# Mutating a nanobody against a pilus formation protein

The target is a pilus formation protein N-terminal domain-containing protein from Burkholderiales, and the sequence here may cover just one domain of it.

Target sequence: MNRVLRTNSMRSASFRLGLAMLLCWMSAGMAQAQLQRLFPSGSLKGMASFGSWPDITINCVPYTLGPGVRVLDAEQRVVLTGQLPGLESAVVFLRDASGSVFRVWLVSPKDPSLATVPNAASNCGFGAG

Starting binder, a 121-residue nanobody: QVQLVESGGGLVQAGGSLRLSCAASGYIRSILGMGWFRQAPGKEREGVAAMSWSFGNTLYADSVKGRFTISRDKGKNTVYLQMDSLKPEDTATYYCAAKVIVSPRDVELHWGQGTQVTVSS

The predicted pose of the binder on its target:
């Protein structure tokens, strides 16, 4: 019984291995693109606290989230607006011409890509004079 | 209007302890930080301890490090100052301060009325 079935099984296994390697490379390409992000010009970094919509403070400075704002986690997934109140995180953020925040990236404070991002102004001190 | 209500002051012997409390109330959108200042007679007001609200970063005057501990209860809008190993030079009026947002983009600094701390020899 069937030497031909064994030969076909080996060719099928090689074909499946080739397909698996191809799919692996496609997935790795997407992960590499995410790991090499540069932040847009005009981005700032700070420590953010999300209040009730649309409130956000960054380095103790109050800002307003714009109605079209996107908040992205470390995996570039959108954080739903209903999940924002009470969230506290290091961020990179970008304002529009009106001064409203229209992009926020949730980051680790130890992320080496932050080295080139300027700090947002701080108002955390008590020297208001 | 924002109000700061201080409590816990009093007379204590040197080496003793006191715990000050300050509750913020009124029309507050968010608290950015709270802290404690003190003023002895004939001296300038000086910072004692401060705490950022969201992240809990602390700052202490060198003269109180290791003896005083600032803490907060976010749910009660309250800051505390645990004062241990008190010395006669800690005698002062202690003032609570709060940095708050009351309307969008407006940051305000508010002060309590002060509470007396007297440390006897």
């Amino acid at each position: 019984m069937n030497r031909v079935l064994r030969t076909n099984s080996m060719r099928s296994a090689s074909f499946r291995l080739g397909l698996a390697m191809l799919l692996c490379w496609m997935s790795a390409g997407m992960a590499q693109a995410q790991l090499q992000r540069l932040f847009p010009s005009g981005s700032l970094k700070g420590m953010a606290s999300f209040g009730s919509w649309p409130d956000i403070t960054i380095n103790c400075v109050p800002y307003t989230l714009g109605p079209g704002v996107r908040v992205l986690d470390a995996e570039q997934r959108v954080v739903l607006t209903g999940q924002l109140p009470g969230l506290e995180s290091a961020v990179v953020f970008l304002r529009d011409a009106s001064g409203s925040v229209f992009r926020v990236w949730l980051v680790s404070p130890k992320d080496p890509s932050l080295a080139t991002v300027p700090n947002a102004a701080s108002n955390c001190g008590f020297g208001a004079g | 209007q924002v109000q700061l209500v201080e409590s816990g002051g009093g007379l204590v012997q040197a080496g003793g302890s006191l715990r000050l409390s300050c509750a913020a109330s009124g029309y507050i959108r968010s608290i950015l930080g709270m802290g404690w200042f003190r003023q002895a007679p004939g001296k300038e007001r000086e910072g004692v301890a401060a705490m950022s609200w969201s992240f809990g970063n602390t700052l202490y005057a060198d003269s109180v490090k290791g003896r005083f501990t600032i803490s907060r209860d976010k749910g009660k809008n309250t800051v505390y100052l645990q004062m241990d190993s008190l010395k006669p030079e800690d005698t002062a009026t202690y003032y609570c301060a709060a940095k708050v947002i009351v309307s969008p983009r407006d940051v305000e600094l508010h002060w309590g009325q002060g509470t007396q701390v007297t440390v006897s020899s």

Residues are numbered sequentially along each chain, not by an antibody scheme. Every structure and every change in binding described here is a computed prediction, unconfirmed by measurement.

The site combines target strands with a loop near the C-terminus. On the strand side, binder R29 forms a salt bridge with target D55, and binder L32 rests against target T57 and nearby C60. Binder S54, F55 and K74 gather around target E88, while binder I101 and V107 cover target P62. At the loop, binder F37, A50, A97, K99 and L109 surround the ring of target F126, and K99 also hydrogen bonds to target N123 and G125. Each candidate carries mutations made in the incumbent, the best binder so far.

1. A98R+I101A is predicted to hurt binding badly. In the incumbent's CDR3, A98 only grazes target F126, while I101 lies against target P62. The candidate cannot be placed reliably on the target. Shortening I101 may remove useful nonpolar contact, and a long, charged arginine may fit poorly at 98, but the two effects cannot be separated.

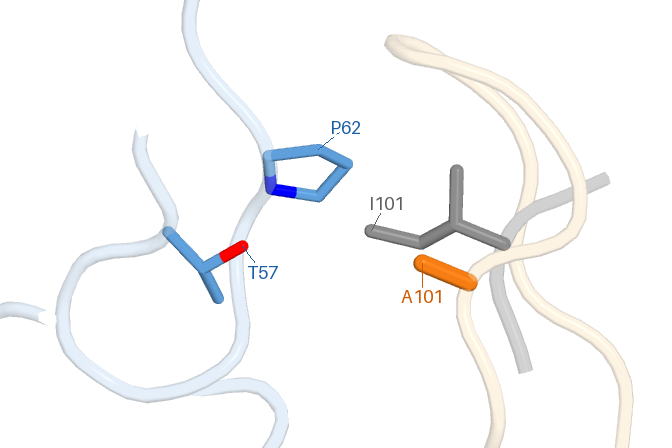
I101A is shown near target T57 and P62, with the old side chain gray, the new one orange and target residues blue. Dashes in these pictures mark polar contacts in a single prediction; some don't hold up in repeat predictions, and the text doesn't count them.

2. The M34V candidate is expected to bind less avidly than the incumbent. M34, in CDR1, has only marginal contact with target F126, and with valine the binding geometry becomes uncertain. So faint a contact does not explain the loss; methionine may instead support the nanobody's own structure.

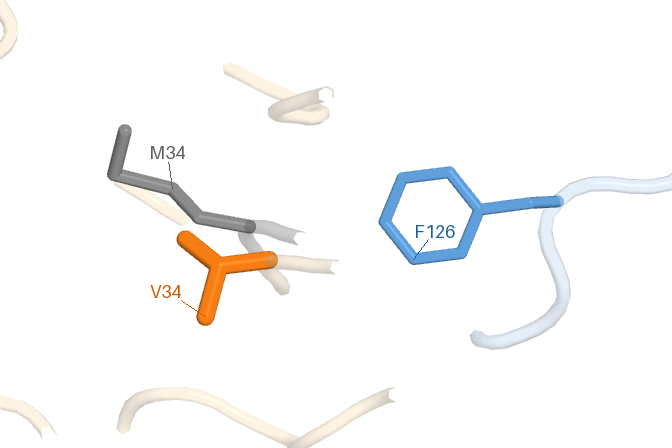
M34V is shown beside target F126.

3. F55I versus the incumbent: the candidate is predicted to bind far more weakly. F55, in CDR2, lies across target M47, A48 and E88, and no dependable complex emerges with isoleucine. Both side chains are hydrophobic, which suggests that this strand surface needs the breadth or flatness of a ring.

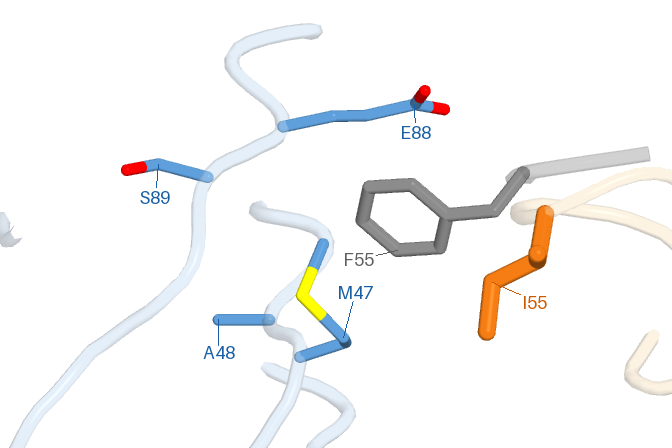
F55I is shown with target M47, A48, E88 and S89.

4. R29H+L32K is expected to make the nanobody a much looser binder. These CDR1 positions supply the salt bridge to target D55 and the packing against target T57 and C60, and the contacts of their replacements cannot be assigned. Histidine is shorter than arginine and mostly neutral, while lysine puts a charge where leucine offers a nonpolar surface. Either could be responsible.

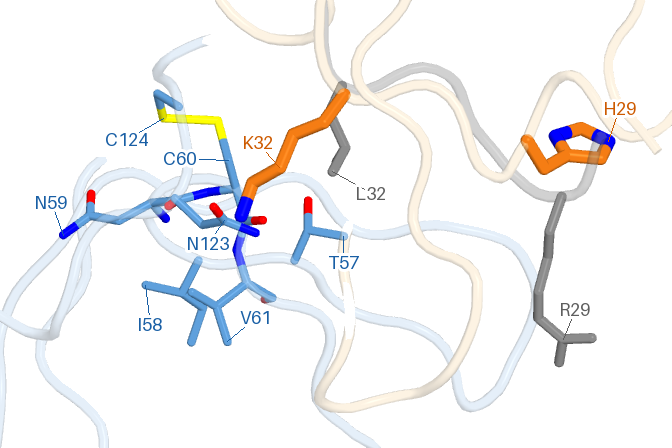
R29H+L32K is overlaid on the incumbent's pose, near target residues T57 to V61, N123 and C124.

5. With G33Y, predicted engagement of the target wanes sharply. G33, in CDR1, just brushes target F126, and the candidate has no trustworthy bound arrangement. Glycine has no side chain, so a plausible reading is that a tyrosine ring needs more room than this spot offers.

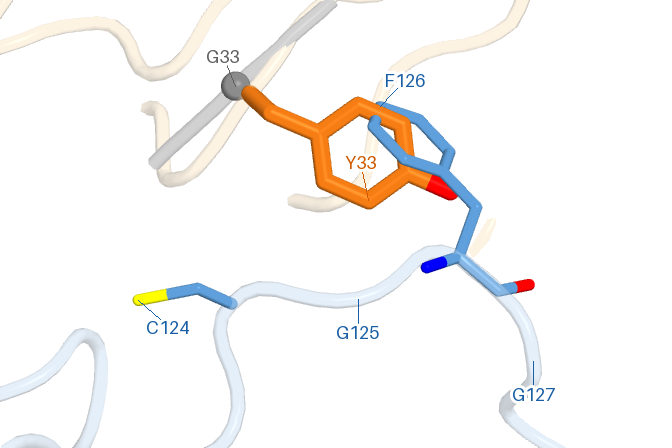
G33Y is overlaid on the incumbent's pose beside target C124, G125, F126 and G127.

6. If we introduce G35T, we can expect looser binding. Threonine packs against target F126, which glycine hardly reaches. Binder L59 also gains contact with target G125 and F126, and binder K99 gains a hydrogen bond to the backbone of target G127. However, binder R29 loses its salt bridge to target D55, binder A97 leaves F126, and K99 loses a hydrogen bond to target N123. The new packing apparently costs more than it returns.

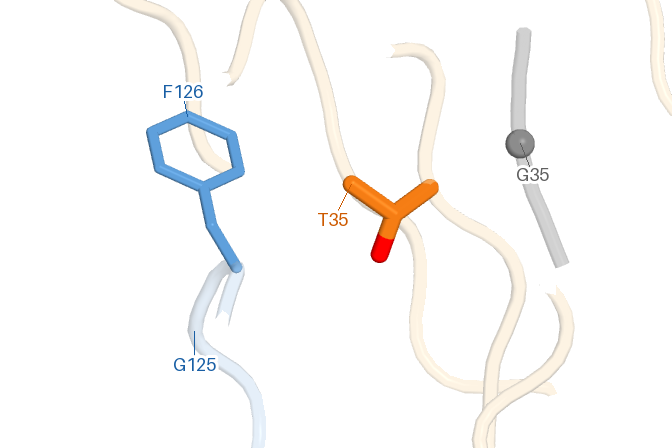
G35T is shown with target G125 and F126.

7. G33Q seems, in the prediction, to hurt binding. Glycine's light contact with target F126 gives way to a complex too uncertain to interpret. The penalty is smaller than with tyrosine, perhaps because glutamine is flexible, though its length and polar amide may still suit this space poorly.

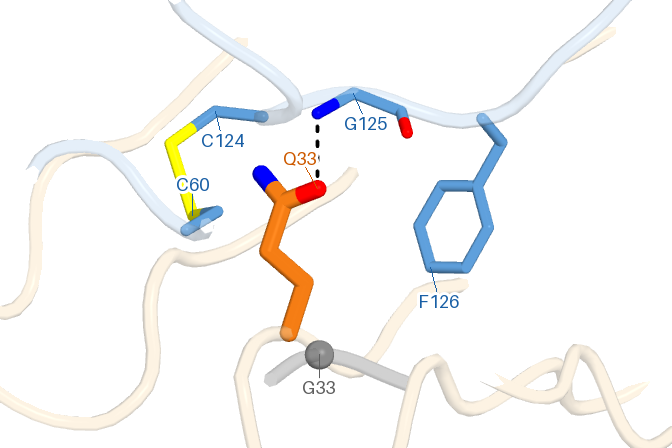
G33Q is shown among target C60, C124, G125 and F126.

8. The G33W+G35I candidate is predicted to bind far less avidly than the incumbent. Both glycines sit at the fringe of target F126, and replacing them leaves no well-defined binding mode. Crowding is a reasonable inference, given the earlier mutations at both positions, but the blame cannot be divided.

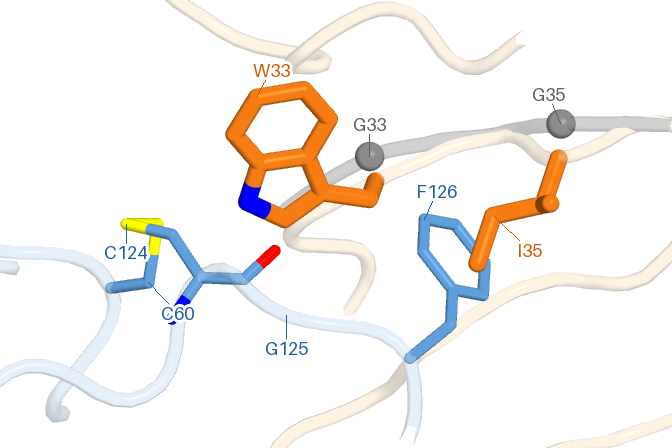
G33W+G35I is overlaid on the incumbent's pose with target C60, C124, G125 and F126.

9. G33V versus the incumbent: the candidate is computed to bind more tightly. Valine turns a glancing contact with target F126 into proper packing. Set beside tyrosine, glutamine and the tryptophan-containing pair, this suggests a small gap that a compact, nonpolar side chain can fill and longer ones overrun. Several failures at a position therefore need not rule it out. G33V is carried forward in the new incumbent.

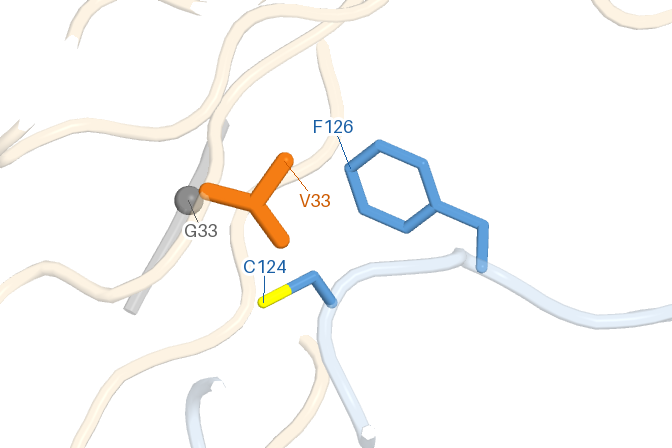
G33V is shown with target C124 and F126.

10. S54R is expected to make the nanobody a far looser binder. In the incumbent, this CDR2 serine hydrogen bonds to target S49 and E88 and sits snugly against E88. Arginine might look like a natural partner for that glutamate, yet the candidate finds no reliable placement. The position probably suits a short hydroxyl group, and binder K74 already offers E88 a positive charge.

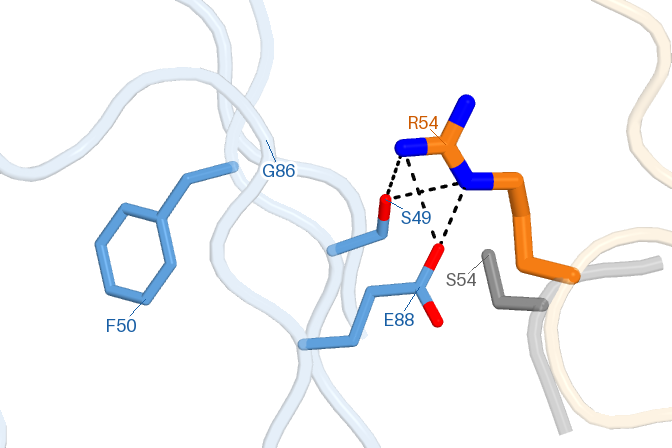
S54R is shown with target S49, F50, G86 and E88.

11. With A98F, modelled engagement of the target persists essentially unchanged. Alanine scarcely meets target F126, phenylalanine makes no lasting target contact, and binder K99 stops packing against F126. The added ring probably points away from the interface, where its bulk earns nothing. The G33V design remains the incumbent.

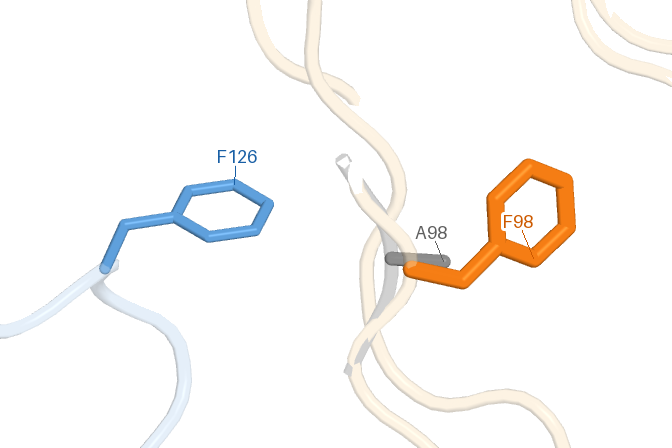
A98F is shown with target F126.

12. If we introduce L32A+V33Y, the prediction is much looser binding. The incumbent uses L32 against target T57 and C60, and V33 against target F126, whereas the candidate's contacts are unresolved. Tyrosine at 33 has already fared badly alone, so this result cannot tell us how much trimming L32 matters.

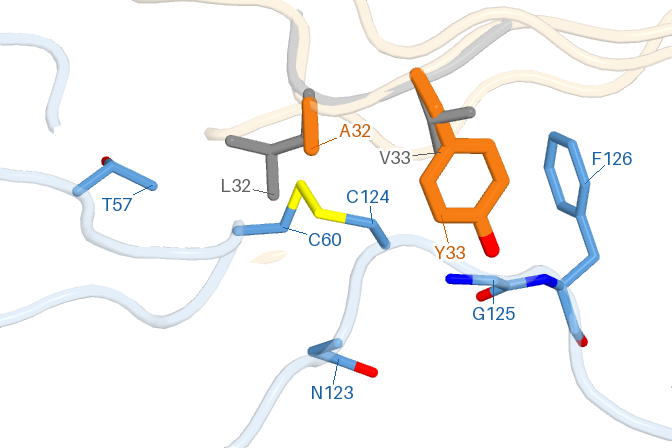
L32A+V33Y is overlaid on the incumbent's pose near target T57, C60 and N123 to F126.

13. R105T is predicted to hurt binding. R105, in CDR3, skims target P62 and T64, while threonine holds no consistent contact. These contacts are too slight to explain the result, although arginine's reach or its influence on the shape of CDR3 may contribute.

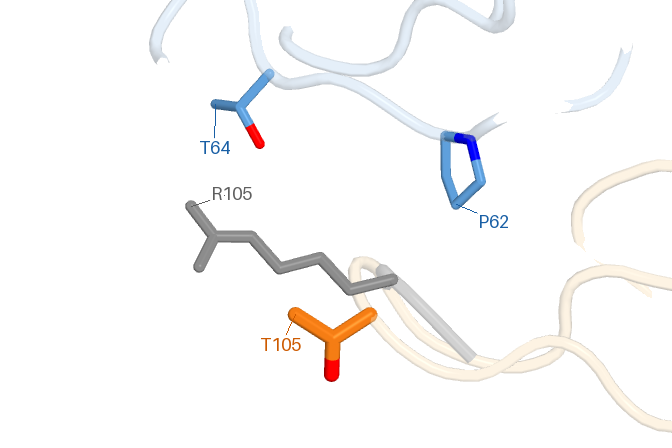
R105T is shown with target P62 and T64.

14. The A97F candidate is expected to bind far more avidly than the incumbent. Both side chains at this CDR3 position touch target F126, but phenylalanine offers a much larger, aromatic surface. The surroundings also rearrange: binder V33, K99 and L109 give up packing against F126, while binder L59 takes it up. V33 now meets target C60, and binder S52 meets target C124. Ring-to-ring packing and a better-seated target loop plausibly account for the gain. The same mutation at neighbouring 98 makes little difference, probably because the two side chains face different ways. A97F joins G33V in the incumbent.

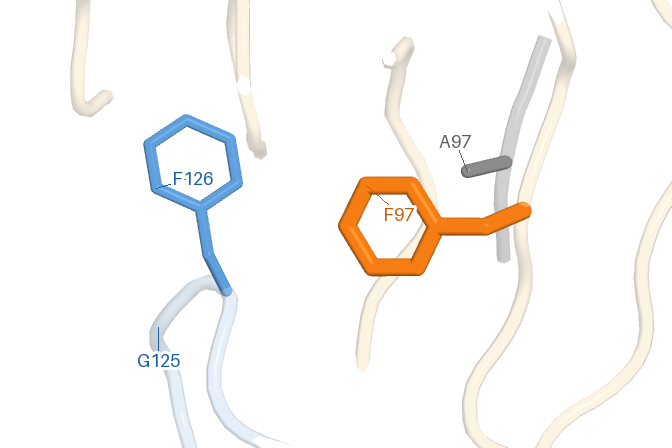
A97F is shown with target G125 and F126.

15. S30Y+D106N versus the incumbent: the candidate is predicted to bind more tightly. S30, in CDR1, has no stable target contact, whereas tyrosine lies against target G51 and D55 and hydrogen bonds to D55 and the backbone of target S52. Binder position 106, in CDR3, makes no persistent contact before or after. The contacts point toward tyrosine's reach and hydroxyl, but D106N also removes a negative charge, and neither is tested alone. Both are carried forward.

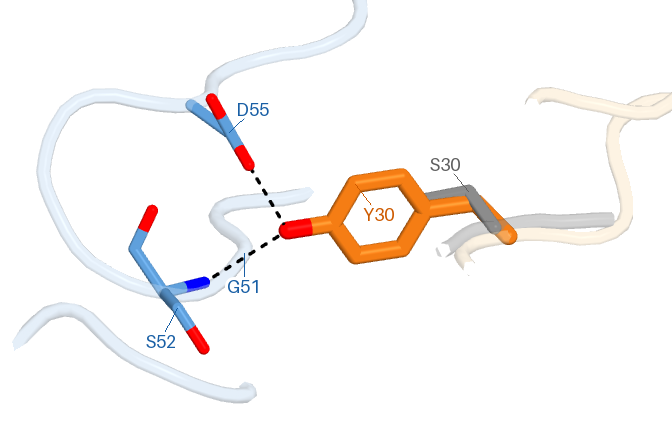
S30Y is shown with target G51, S52 and D55.

16. R29Y+S54L is expected to make the nanobody a much looser binder. Tyrosine cannot reproduce the salt bridge from R29 to target D55, and leucine lacks the hydroxyl that S54 offers target S49 and E88. No convincing complex is obtained. The result agrees with earlier losses involving these positions, without showing which mutation costs more.

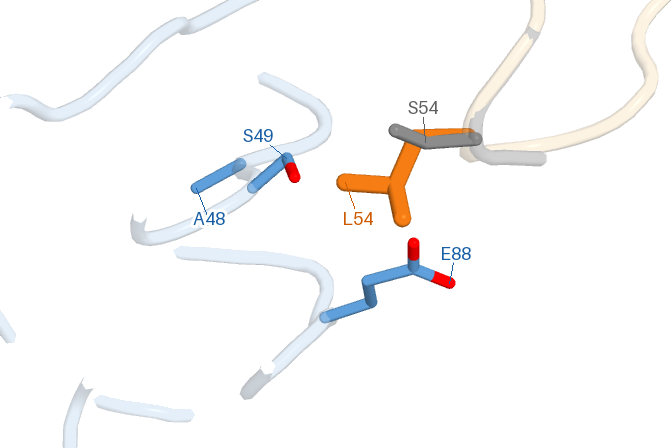
S54L is overlaid on the incumbent's pose beside target A48, S49 and E88.

17. With I101L, predicted engagement of the target stays about the same. Leucine covers target P62 as isoleucine does. Binder R29 gains packing against target D55, and binder R105 against target Y63 and T64. Meanwhile, binder Y30 loses its hydrogen bond to D55, and binder S54 its packing against target E88. These shifts appear to balance, and the mutation is not kept.

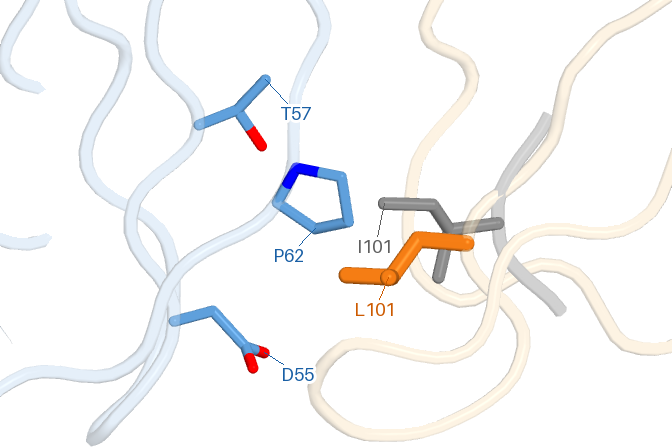
I101L is shown with target D55, T57 and P62.

The best design overall is candidate 15, which carries S30Y+G33V+A97F+D106N. It is predicted to bind far better than the starting nanobody, and its interface is modelled with confidence.

Final sequence: QVQLVESGGGLVQAGGSLRLSCAASGYIRYILVMGWFRQAPGKEREGVAAMSWSFGNTLYADSVKGRFTISRDKGKNTVYLQMDSLKPEDTATYYCFAKVIVSPRNVELHWGQGTQVTVSS

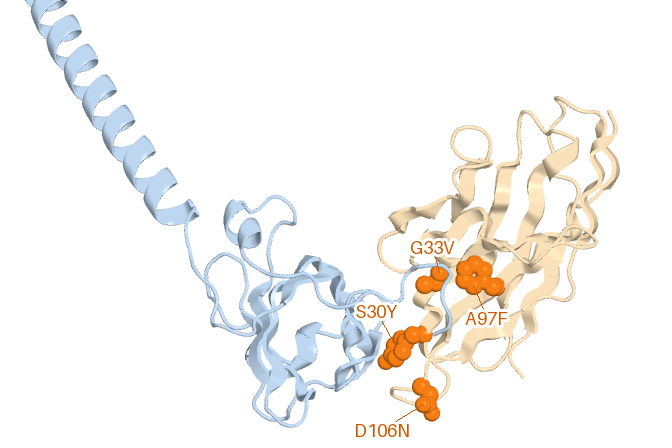
The final complex is shown with the target pale blue, the binder pale orange and the side chains that differ from the start as orange spheres.

What the predictions favor most clearly is a well-fitted hydrophobic pocket for target F126, with an aromatic ring at binder position 97 alongside F37, A50 and L59. Binder K99 holds the surrounding target backbone through hydrogen bonds to N123, G125 and G127. Position 33 does best with compact, nonpolar valine, which ends up against target C60 and C124, while position 35 does best as glycine.

On the strands, the predictions favor an aromatic ring at binder 55 over target M47, A48, E88 and S89, a small hydrogen-bonding side chain at 54, and K74 left paired with E88. Around target D55, the favored design has positively charged R29 and the tyrosine at 30, with L32 nearby on target T57 and C60, although these binder positions are tested only in paired mutations. Target P62 is covered by binder V107 and either isoleucine or leucine at 101.

The predictions argue against long or bulky side chains at binder 33 and 54, adding a branched side chain at 35, removing the ring at 55, and trading the D55 salt bridge for local packing. They also favor keeping M34 and R105, even though both hardly contact the target.